Side-chain replacements in an antibody Fv against thioredoxin

A tryptophan, just ahead of thioredoxin's active-site cysteines, marks the surface that this Fv covers. Prolines and many charged side chains surround it. Every structure here is computed, and every effect on binding is judged from a predicted interface, with nothing measured.

Target: MEQIKELTDEKLANITQNGRVVVEFSADWCPDCRFLEPFMPAIEQDFADAKFYNVDRDESIDIAKKLNIMGIPSFVVYQDGQEIGRLVNKDRKTKKEVEDFLRSLD

Starting Fv: VH: QVQLPESGPRLVKPSETLSLTCSVSGESITSGIKLWTWIRQHPGKGLEWIGNIDKYGDAKYSPSLKTRLTISIDTSKNQFYLRLNSATAADTAVYYCARIQAIKIRGRKSLMGMDVWGQGTTVTVSS VL: DIVMTQSPLSLPVTPGEPASISCRSSQSLLSIRGVNMLDWYLQKPGQSPQLLIYLASRRFSGVPDRFSGSGSGTYFTLKISRVEAEDVGVYYCMQSVEYPFTFGQGTKVEIK

This is the structural model for those sequences.
Amino acid sequence: MEQIKELTDEKLANITQNGRVVVEFSADWCPDCRFLEPFMPAIEQDFADAKFYNVDRDESIDIAKKLNIMGIPSFVVYQDGQEIGRLVNKDRKTKKEVEDFLRSLD
Amino acid sequence: QVQLPESGPRLVKPSETLSLTCSVSGESITSGIKLWTWIRQHPGKGLEWIGNIDKYGDAKYSPSLKTRLTISIDTSKNQFYLRLNSATAADTAVYYCARIQAIKIRGRKSLMGMDVWGQGTTVTVSS
Amino acid sequence: DIVMTQSPLSLPVTPGEPASISCRSSQSLLSIRGVNMLDWYLQKPGQSPQLLIYLASRRFSGVPDRFSGSGSGTYFTLKISRVEAEDVGVYYCMQSVEYPFTFGQGTKVEIK
């Protein structure tokens, strides 16, 4: 998964303009983010038609606030530049919950 | 020096809401990366983490209290709050607010321990 | 939930002698970042808890060097090389590797 430290409006538009793109917001200190991280390679493999990016919420605070990212980890999914869904809540997320969410966008 | 005084009613009647305020002095509640934390201690017992909130409003709760518990933050007042609905005698405790900071270890941020604590406030739930 | 078990629960000591407190967790506290997410606190009589050791072995600012922490994974130790009268109180370990954060039940250190 490609890491982005500082996400801007221009960068977001650039990385999401073509195809299906999954943007994960997280932080290194976050227990729920660390819990999910070992499962992310398998999730990426199961959804290999999508491009996955990870954004550090604390290094991209302006865009995270603009997108109303209330908790971490959170996911926003784009198709050809348009947001098609999001998993943005304060609860711990399991591999199953993330995959069920990604499938629901088909 | 950073200080975290707790305030609120010391006596709460059963079924009422237990409400506490933690006032942060000596720094902005939004400075750095921190978890603003509530801890309680029942009479003669050990410490219990109740929950925490960050400057973004992202709150985490102890599962045993989650259905009755709200933690909130007001960055303009430099305060964070505890509300525990439907209080019972089992909620009688000393309540502490505390600060957890994230620090950089090998280029990545990790939570350190609770490095600042309030003085504690005793709340009694009784008729 | 990760259960934290301290031993002993009561530790009478003679000033000048060493003391050792153990903390065992039901799951590993070693994060995927290679950091043990375990802290030690002291609550002196009538006081709020204070941080002694964080991340298993890092001494907090102002804590005397007679306090040391060690361990990894599921077993951790706090050592006081030479106990002083001011070291009396209840010692707690706490994990922050996953929510909910959990404490051990405490070890009361008191003078014989």
């Amino acid at each position: 998964m490609e890491q982005i430290k500082e996400l801007t409006d221009e960068k977001l538009a650039n990385i999401t303009q073509n195809g299906r793109v999954v943007v994960e917001f997280s932080a290194d200190w976050c227990p729920d983010c660390r819990f999910l991280e070992p499962f992310m390679p398998a999730i990426e493999q199961d959804f290999a038609d999508a491009k996955f990016y990870n954004v550090d919420r604390d290094e991209s605070i302006d865009i995270a606030k603009k997108l109303n990212i209330m908790g971490i980890p959170s996911f926003v999914v784009y198709q050809d530049g348009q947001e098609i869904g999001r998993l943005v809540n304060k609860d711990r997320k399991t591999k199953k919950e993330v995959e069920d969410f990604l499938r629901s966008l088909d | 020096q950073v200080q975290l005084p707790e305030s609120g009613p010391r006596l709460v009647k059963p079924s009422e809401t237990l409400s506490l305020t933690c006032s942060v002095s000596g720094e902005s509640i939004t400075s750095g990366i921190k978890l603003w934390t509530w801890i309680r201690q029942h009479p003669g017992k050990g410490l219990e983490w109740i929950g925490n909130i960050d400057k973004y409003g992202d709150a985490k709760y102890s599962p045993s209290l989650k259905t009755r518990l709200t933690i909130s933050i007001d960055t303009s007042k430099n305060q964070f709050y505890l509300r525990l609905n439907s209080a019972t005698a089992a909620d009688t405790a000393v309540y502490y607010c505390a600060r957890i900071q994230a620090i950089k270890i090998r280029g990545r941020k990790s939570l350190m321990g609770m490095d600042v604590w309030g003085q504690g406030t005793t709340v009694t739930v009784s008729s | 939930d990760i259960v934290m078990t301290q031993s002993p629960l009561s530790l009478p000591v003679t000033p000048g002698e060493p003391a050792s407190i153990s903390c065992r967790s039901s799951q590993s506290l070693l994060s995927i970042r290679g950091v043990n997410m375990l802290d030690w606190y002291l609550q002196k009589p009538g006081q709020s808890p204070q941080l002694l050791i964080y991340l298993a072995s890092r001494r907090f600012s102002g804590v005397p060097d007679r306090f040391s922490g060690s361990g990894s994974g599921t077993y951790f130790t706090l050592k006081i090389s030479r106990v002083e009268a001011e070291d009396v109180g209840v010692y707690y370990c706490m994990q922050s590797v996953e929510y909910p954060f959990t404490f051990g039940q405490g070890t009361k250190v008191e003078i014989k």

Heavy- and light-chain residues carry the prefixes H: and L:, while target residues, such as that tryptophan, Trp29, carry none. Numbering is sequential along each chain. The reference is the best design so far, initially the starting Fv.

In round 1, applied to the reference, L:Phe101 to Asn strongly disfavors predicted binding. The CDR-L3 ring rests against Pro31, whereas the small, polar Asn finds no lasting partner. Some heavy-chain packing on Trp29 and the L:Glu98 salt bridge to Arg92 also disappear, suggesting that the ring helps seat the wider interface. Phe stays.

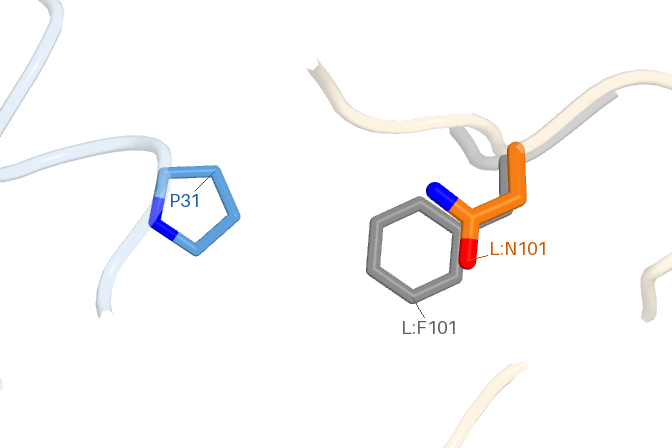
L:Phe101 to Asn beside Pro31, with the old side chain gray, the new one orange and the target blue. In every panel, a dashed line is a polar contact in that particular model; the text counts only contacts that most of the models share.

In round 2, the H:Ala102 to Pro variant is set against the reference, and its computed binding is indistinguishable. Either small nonpolar residue at this CDR-H3 position lies against Trp29. Ala is retained.

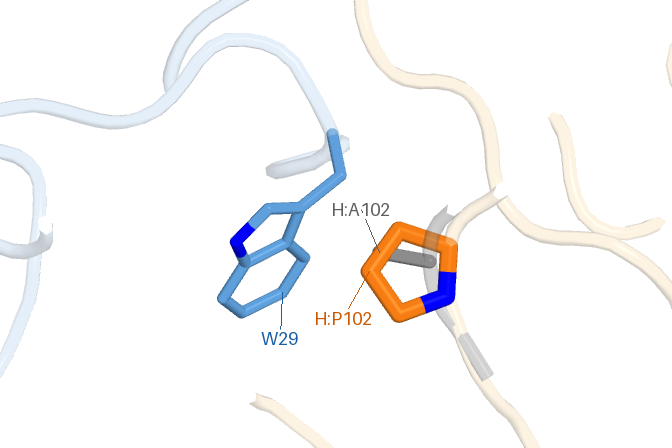
H:Ala102 to Pro, with target Trp29.

In round 3, H:Asp54 to Tyr with H:Ala59 to Thr seems favorable to modelled binding. In CDR-H2, H:Asp54 offers a salt bridge to Arg57; Tyr instead lies against Trp29, Arg57 and Asp58 and hydrogen-bonds to Asp58. H:Asp58 takes over the salt bridge, giving up its bond to the Ile72 backbone, and H:Tyr56 loses its bond to target Asp58. Residue H:59 only grazes Lys90 before and after, so Tyr is the likelier contributor, though it is not isolated here. Both replacements enter the reference.

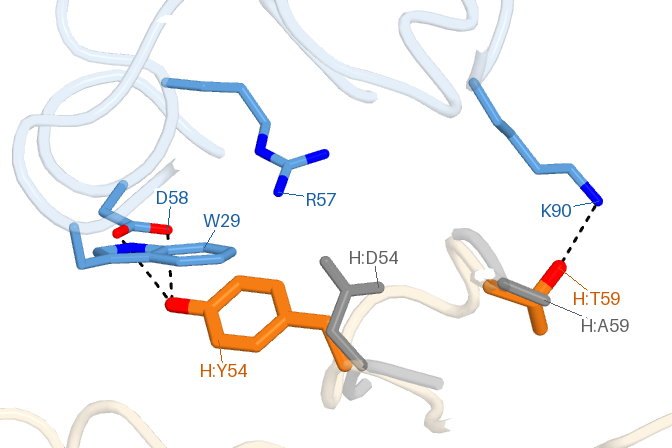
H:Asp54 to Tyr and H:Ala59 to Thr, with target Trp29, Arg57, Asp58 and Lys90.

In round 4, applied to the reference, H:Ile33 to Thr with H:Asp58 to Gly strongly disfavors predicted binding. Thr in CDR-H1 still meets Trp29, but Gly forfeits the Arg57 salt bridge and merely brushes Met70. The backbone hydrogen bond between H:Lys109 and Trp29 also goes. The lost charge pair is a plausible cause, although either replacement could contribute. Neither is kept.

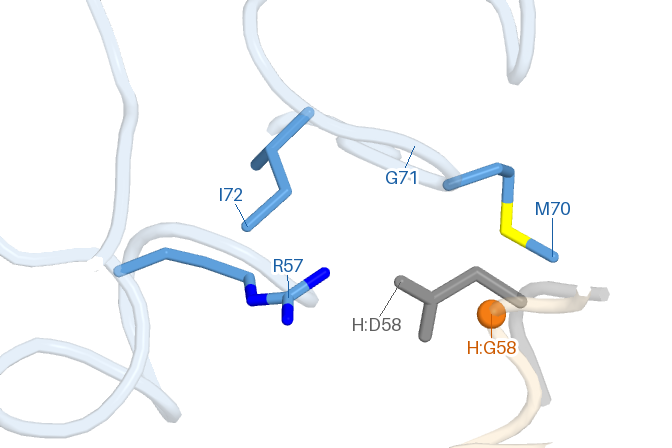
H:Asp58 to Gly, with target Arg57, Met70, Gly71 and Ile72.

In round 5, the L:Val97 to Phe variant is compared with the reference, and its computed binding is superior. This CDR-L3 position hydrogen-bonds to Arg34 through its backbone either way. Elsewhere, L:Arg33 gains packing and a hydrogen bond at Asp28, H:Tyr56 trades Lys65 for Asp58, and L:Ile32 leaves Arg34. The ring's own contacts do not explain the gain, which may be indirect. Phe is carried forward.

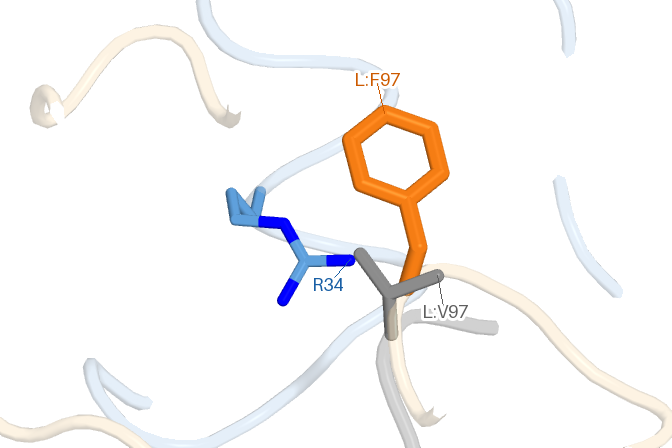
L:Val97 to Phe, with target Arg34.

In round 6, H:Leu35 to Phe, L:Ile32 to Asn and L:Phe101 to Tyr together appear unfavorable to modelled binding. The positions keep their respective neighbors, Trp29, Pro38 and, faintly, Pro31, and Asn in CDR-L1 adds a hydrogen bond to Glu37. However, H:Leu111 leaves Pro31 and L:Arg33 no longer lies against Asp28, losses that may outweigh the new bond. All three are dropped.

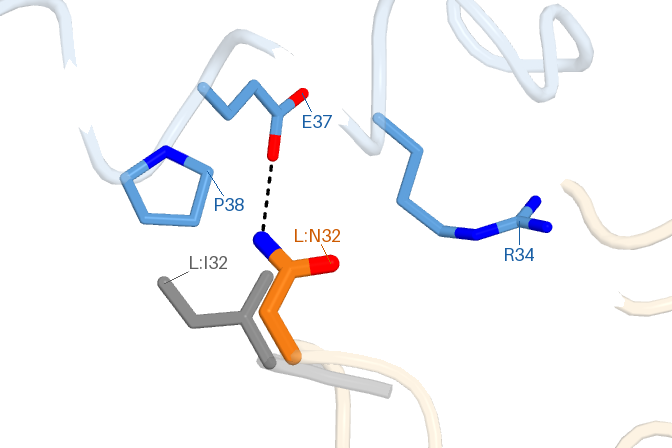
L:Ile32 to Asn, with target Arg34, Glu37 and Pro38.

In round 7, applied to the reference, L:Arg33 to Leu with L:Ser96 to Ile is predicted to be binding-neutral. The CDR-L1 arginine's salt bridges to Asp28 and Glu37 vanish, as does the L:Phe97 bond to Arg34, and neither new residue holds a contact. L:Ile32 settles against Arg34 and Glu37, perhaps compensating. Exposed salt bridges can also be worth little, because water competes for the charges. The reference stands.

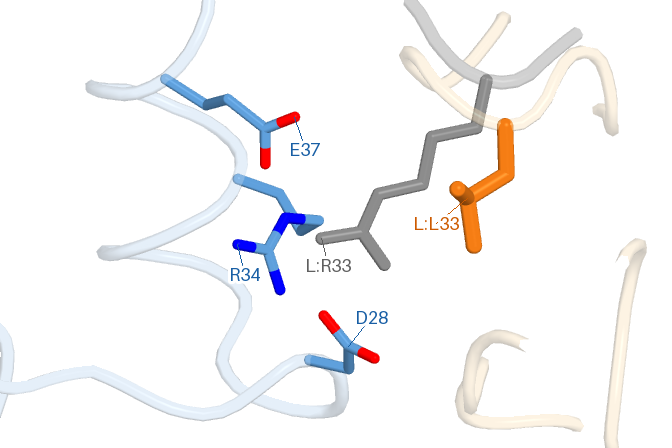
L:Arg33 to Leu, with target Asp28, Arg34 and Glu37.

In round 8, the variant with L:Arg33 to Thr and L:Ser96 to Thr is set against the reference, and its computed binding is inferior. The same salt bridges go, and L:Thr96 only skims Pro31 and Arg34. This time L:Ile32 gains no packing, which may account for the difference from round 7. The pair is discarded.

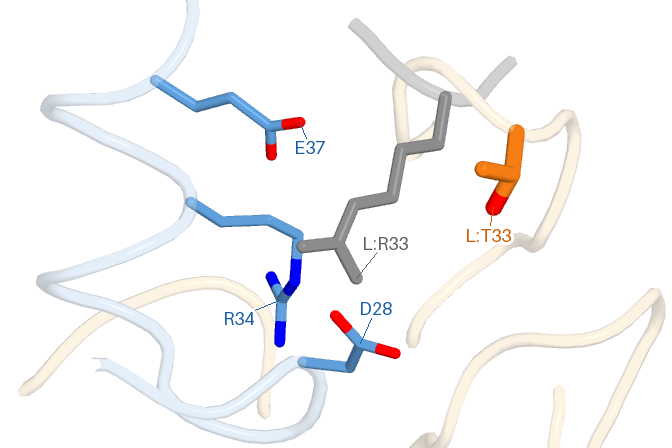
L:Arg33 to Thr, with target Asp28, Arg34 and Glu37.

In round 9, H:Ile33 to Trp with H:Lys109 to Arg seems highly unfavorable to modelled binding. Both new side chains touch Trp29, and Arg in CDR-H3 forms a salt bridge with Asp28. Its neighbor H:Arg108 loses its own bridge to Asp28, and H:Leu111 comes off Pro31. Crowding by the indole or competition between the arginines could be responsible. Neither replacement is adopted.

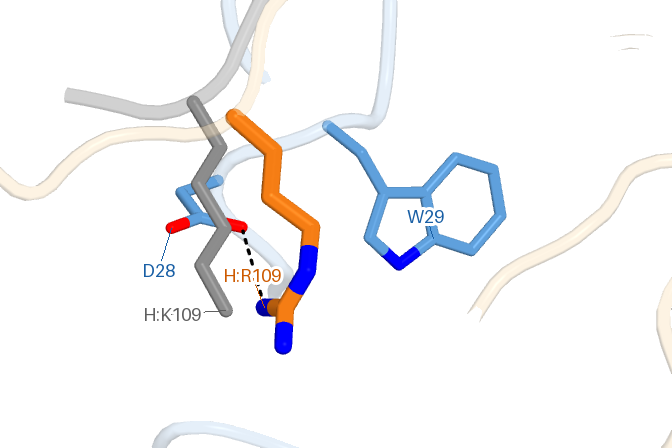
H:Lys109 to Arg, with target Asp28 and Trp29.

In round 10, applied to the reference, H:Tyr56 to Phe, H:Lys109 to Tyr and L:Glu98 to Leu together favor predicted binding. Phe maintains contact with Asp58 and Ile61 without a hydroxyl. Tyr preserves the backbone bond and packing at Asp28 while reaching Trp29. Leu gives up the Arg92 salt bridge but still leans on that residue and adds Phe35. Broader nonpolar contact probably helps, though individual shares are unknown. All three join the reference.

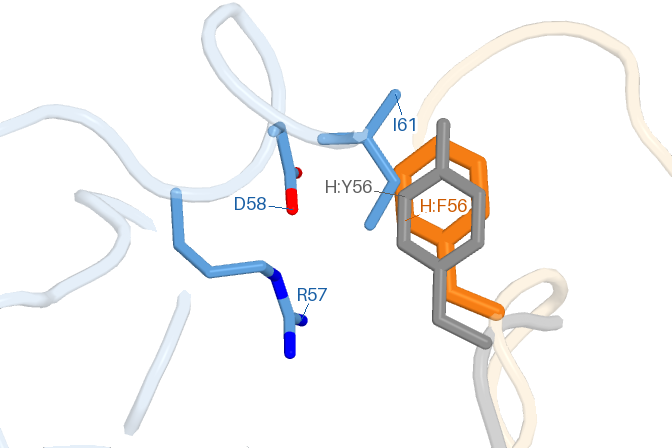
H:Tyr56 to Phe, with target Arg57, Asp58 and Ile61.

In round 11, the L:Tyr99 to Lys variant is weighed against the reference, and its computed binding is far inferior. A CDR-L3 ring covering Pro31 gives way to a flexible cation that hardly reaches Asp32 and Arg92. L:Phe97 loses its bond to Arg34 and L:Leu98 leaves Phe35, so the ring may support the whole loop. Tyr stays.

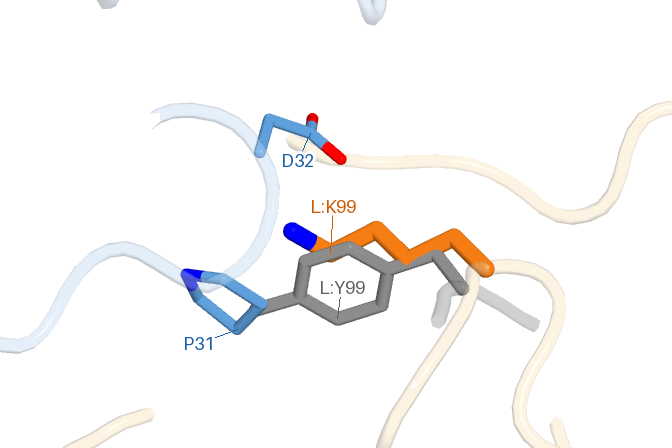
L:Tyr99 to Lys, with target Pro31 and Asp32.

In round 12, H:Tyr54 to Leu, placed in the reference, appears highly unfavorable to modelled binding. Tyr by now lies against both Trp29 and Asp58 and hydrogen-bonds to each; Leu retains only the Trp29 packing. Hydrophobicity alone seems insufficient here, and Tyr is retained.

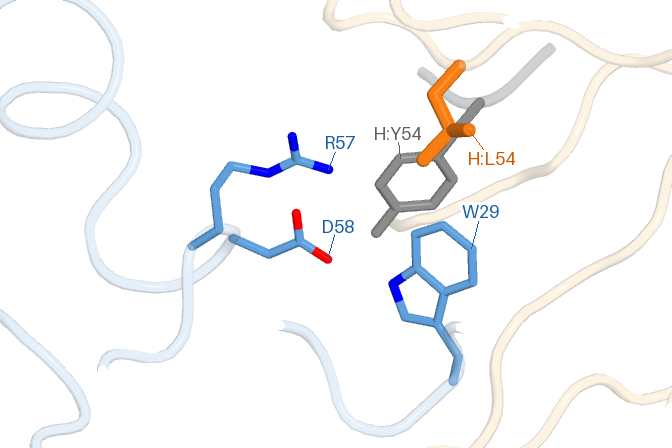
H:Tyr54 to Leu, with target Trp29, Arg57 and Asp58.

In round 13, applied to the reference, H:Asp58 to Tyr strongly disfavors predicted binding. Tyr touches Met70, Gly71 and Lys90 and bonds to the backbone of the first two. Yet the Arg57 salt bridge goes, and H:Tyr54 and H:Phe56 lose their packing against target Asp58. Together with round 4, this suggests that the charge pair matters more than added contact. Asp stays.

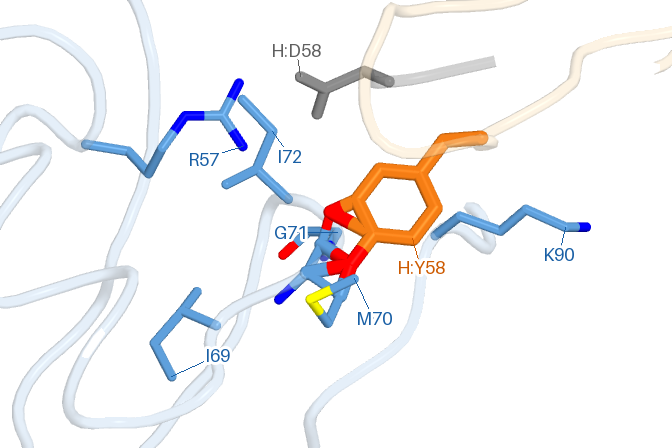
H:Asp58 to Tyr, with target residues including Arg57, Met70, Gly71 and Lys90.

In round 14, the variant with L:Arg33 to Ile and L:Leu98 to Trp is set against the reference, and its computed binding is far inferior. Trp meets Phe35 and Arg92 as Leu does. Ile keeps Arg34 but abandons Asp28 and Glu37, while H:Arg108 comes close to the like-charged Arg34. Since round 7 tolerates losing L:Arg33, that repulsion or the indole's bulk may contribute. The reference is unchanged.

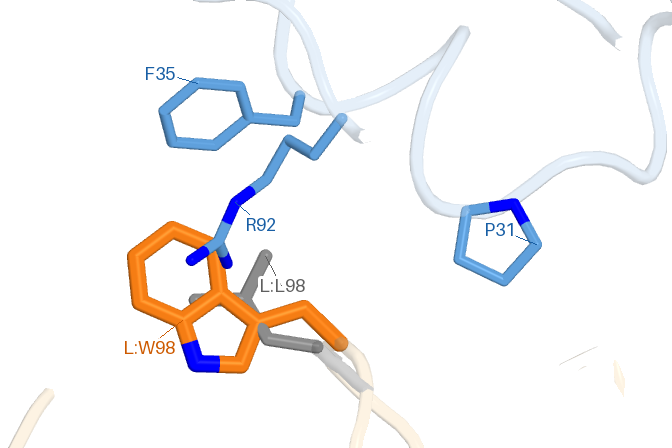
L:Leu98 to Trp, with target Pro31, Phe35 and Arg92.

The best design is the round 10 reference, carrying H:Tyr54, H:Phe56, H:Thr59, H:Tyr109, L:Phe97 and L:Leu98. Its interface is confidently modelled, and its predicted binding is far better than that of the starting Fv.

Final Fv: VH: QVQLPESGPRLVKPSETLSLTCSVSGESITSGIKLWTWIRQHPGKGLEWIGNIYKFGDTKYSPSLKTRLTISIDTSKNQFYLRLNSATAADTAVYYCARIQAIKIRGRYSLMGMDVWGQGTTVTVSS VL: DIVMTQSPLSLPVTPGEPASISCRSSQSLLSIRGVNMLDWYLQKPGQSPQLLIYLASRRFSGVPDRFSGSGSGTYFTLKISRVEAEDVGVYYCMQSFLYPFTFGQGTKVEIK

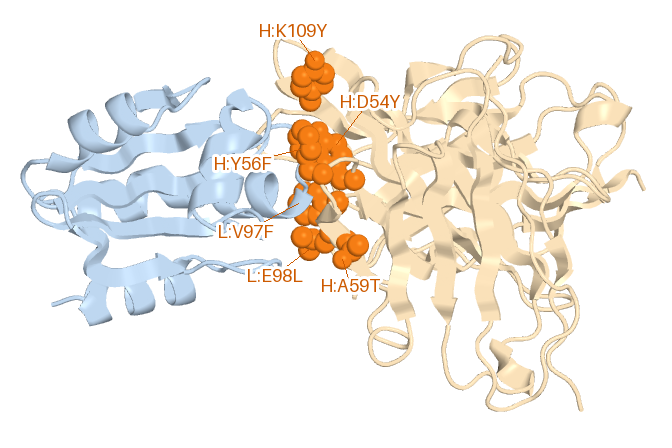
The final complex, with thioredoxin pale blue, the Fv pale orange and the changed side chains as orange spheres.

The predictions favor a binder that surrounds Trp29 and Pro31 with nonpolar side chains. Trp29 takes aliphatic H:Ile33 and H:Leu35 plus tyrosines at H:109 and H:54, the latter also hydrogen-bonding to Trp29 and Asp58. Pro31 takes H:Leu111 and aromatic rings at L:99 and L:101. Phe is preferred over Val at L:97, while H:Phe56 and L:Leu98 cover Ile61 and Phe35. Among the charge pairs, H:Asp58 with Arg57 has the best support; H:Lys60 with Asp32 and H:Arg108 with Asp28 and Glu37 are not directly tested, and L:Arg33 is dispensable in only one of three combinations. The predictions argue against polar substitutes such as Asn or Lys for the rings on Pro31, Leu at H:54, removing the acid at H:58, and added bulk that displaces existing contacts.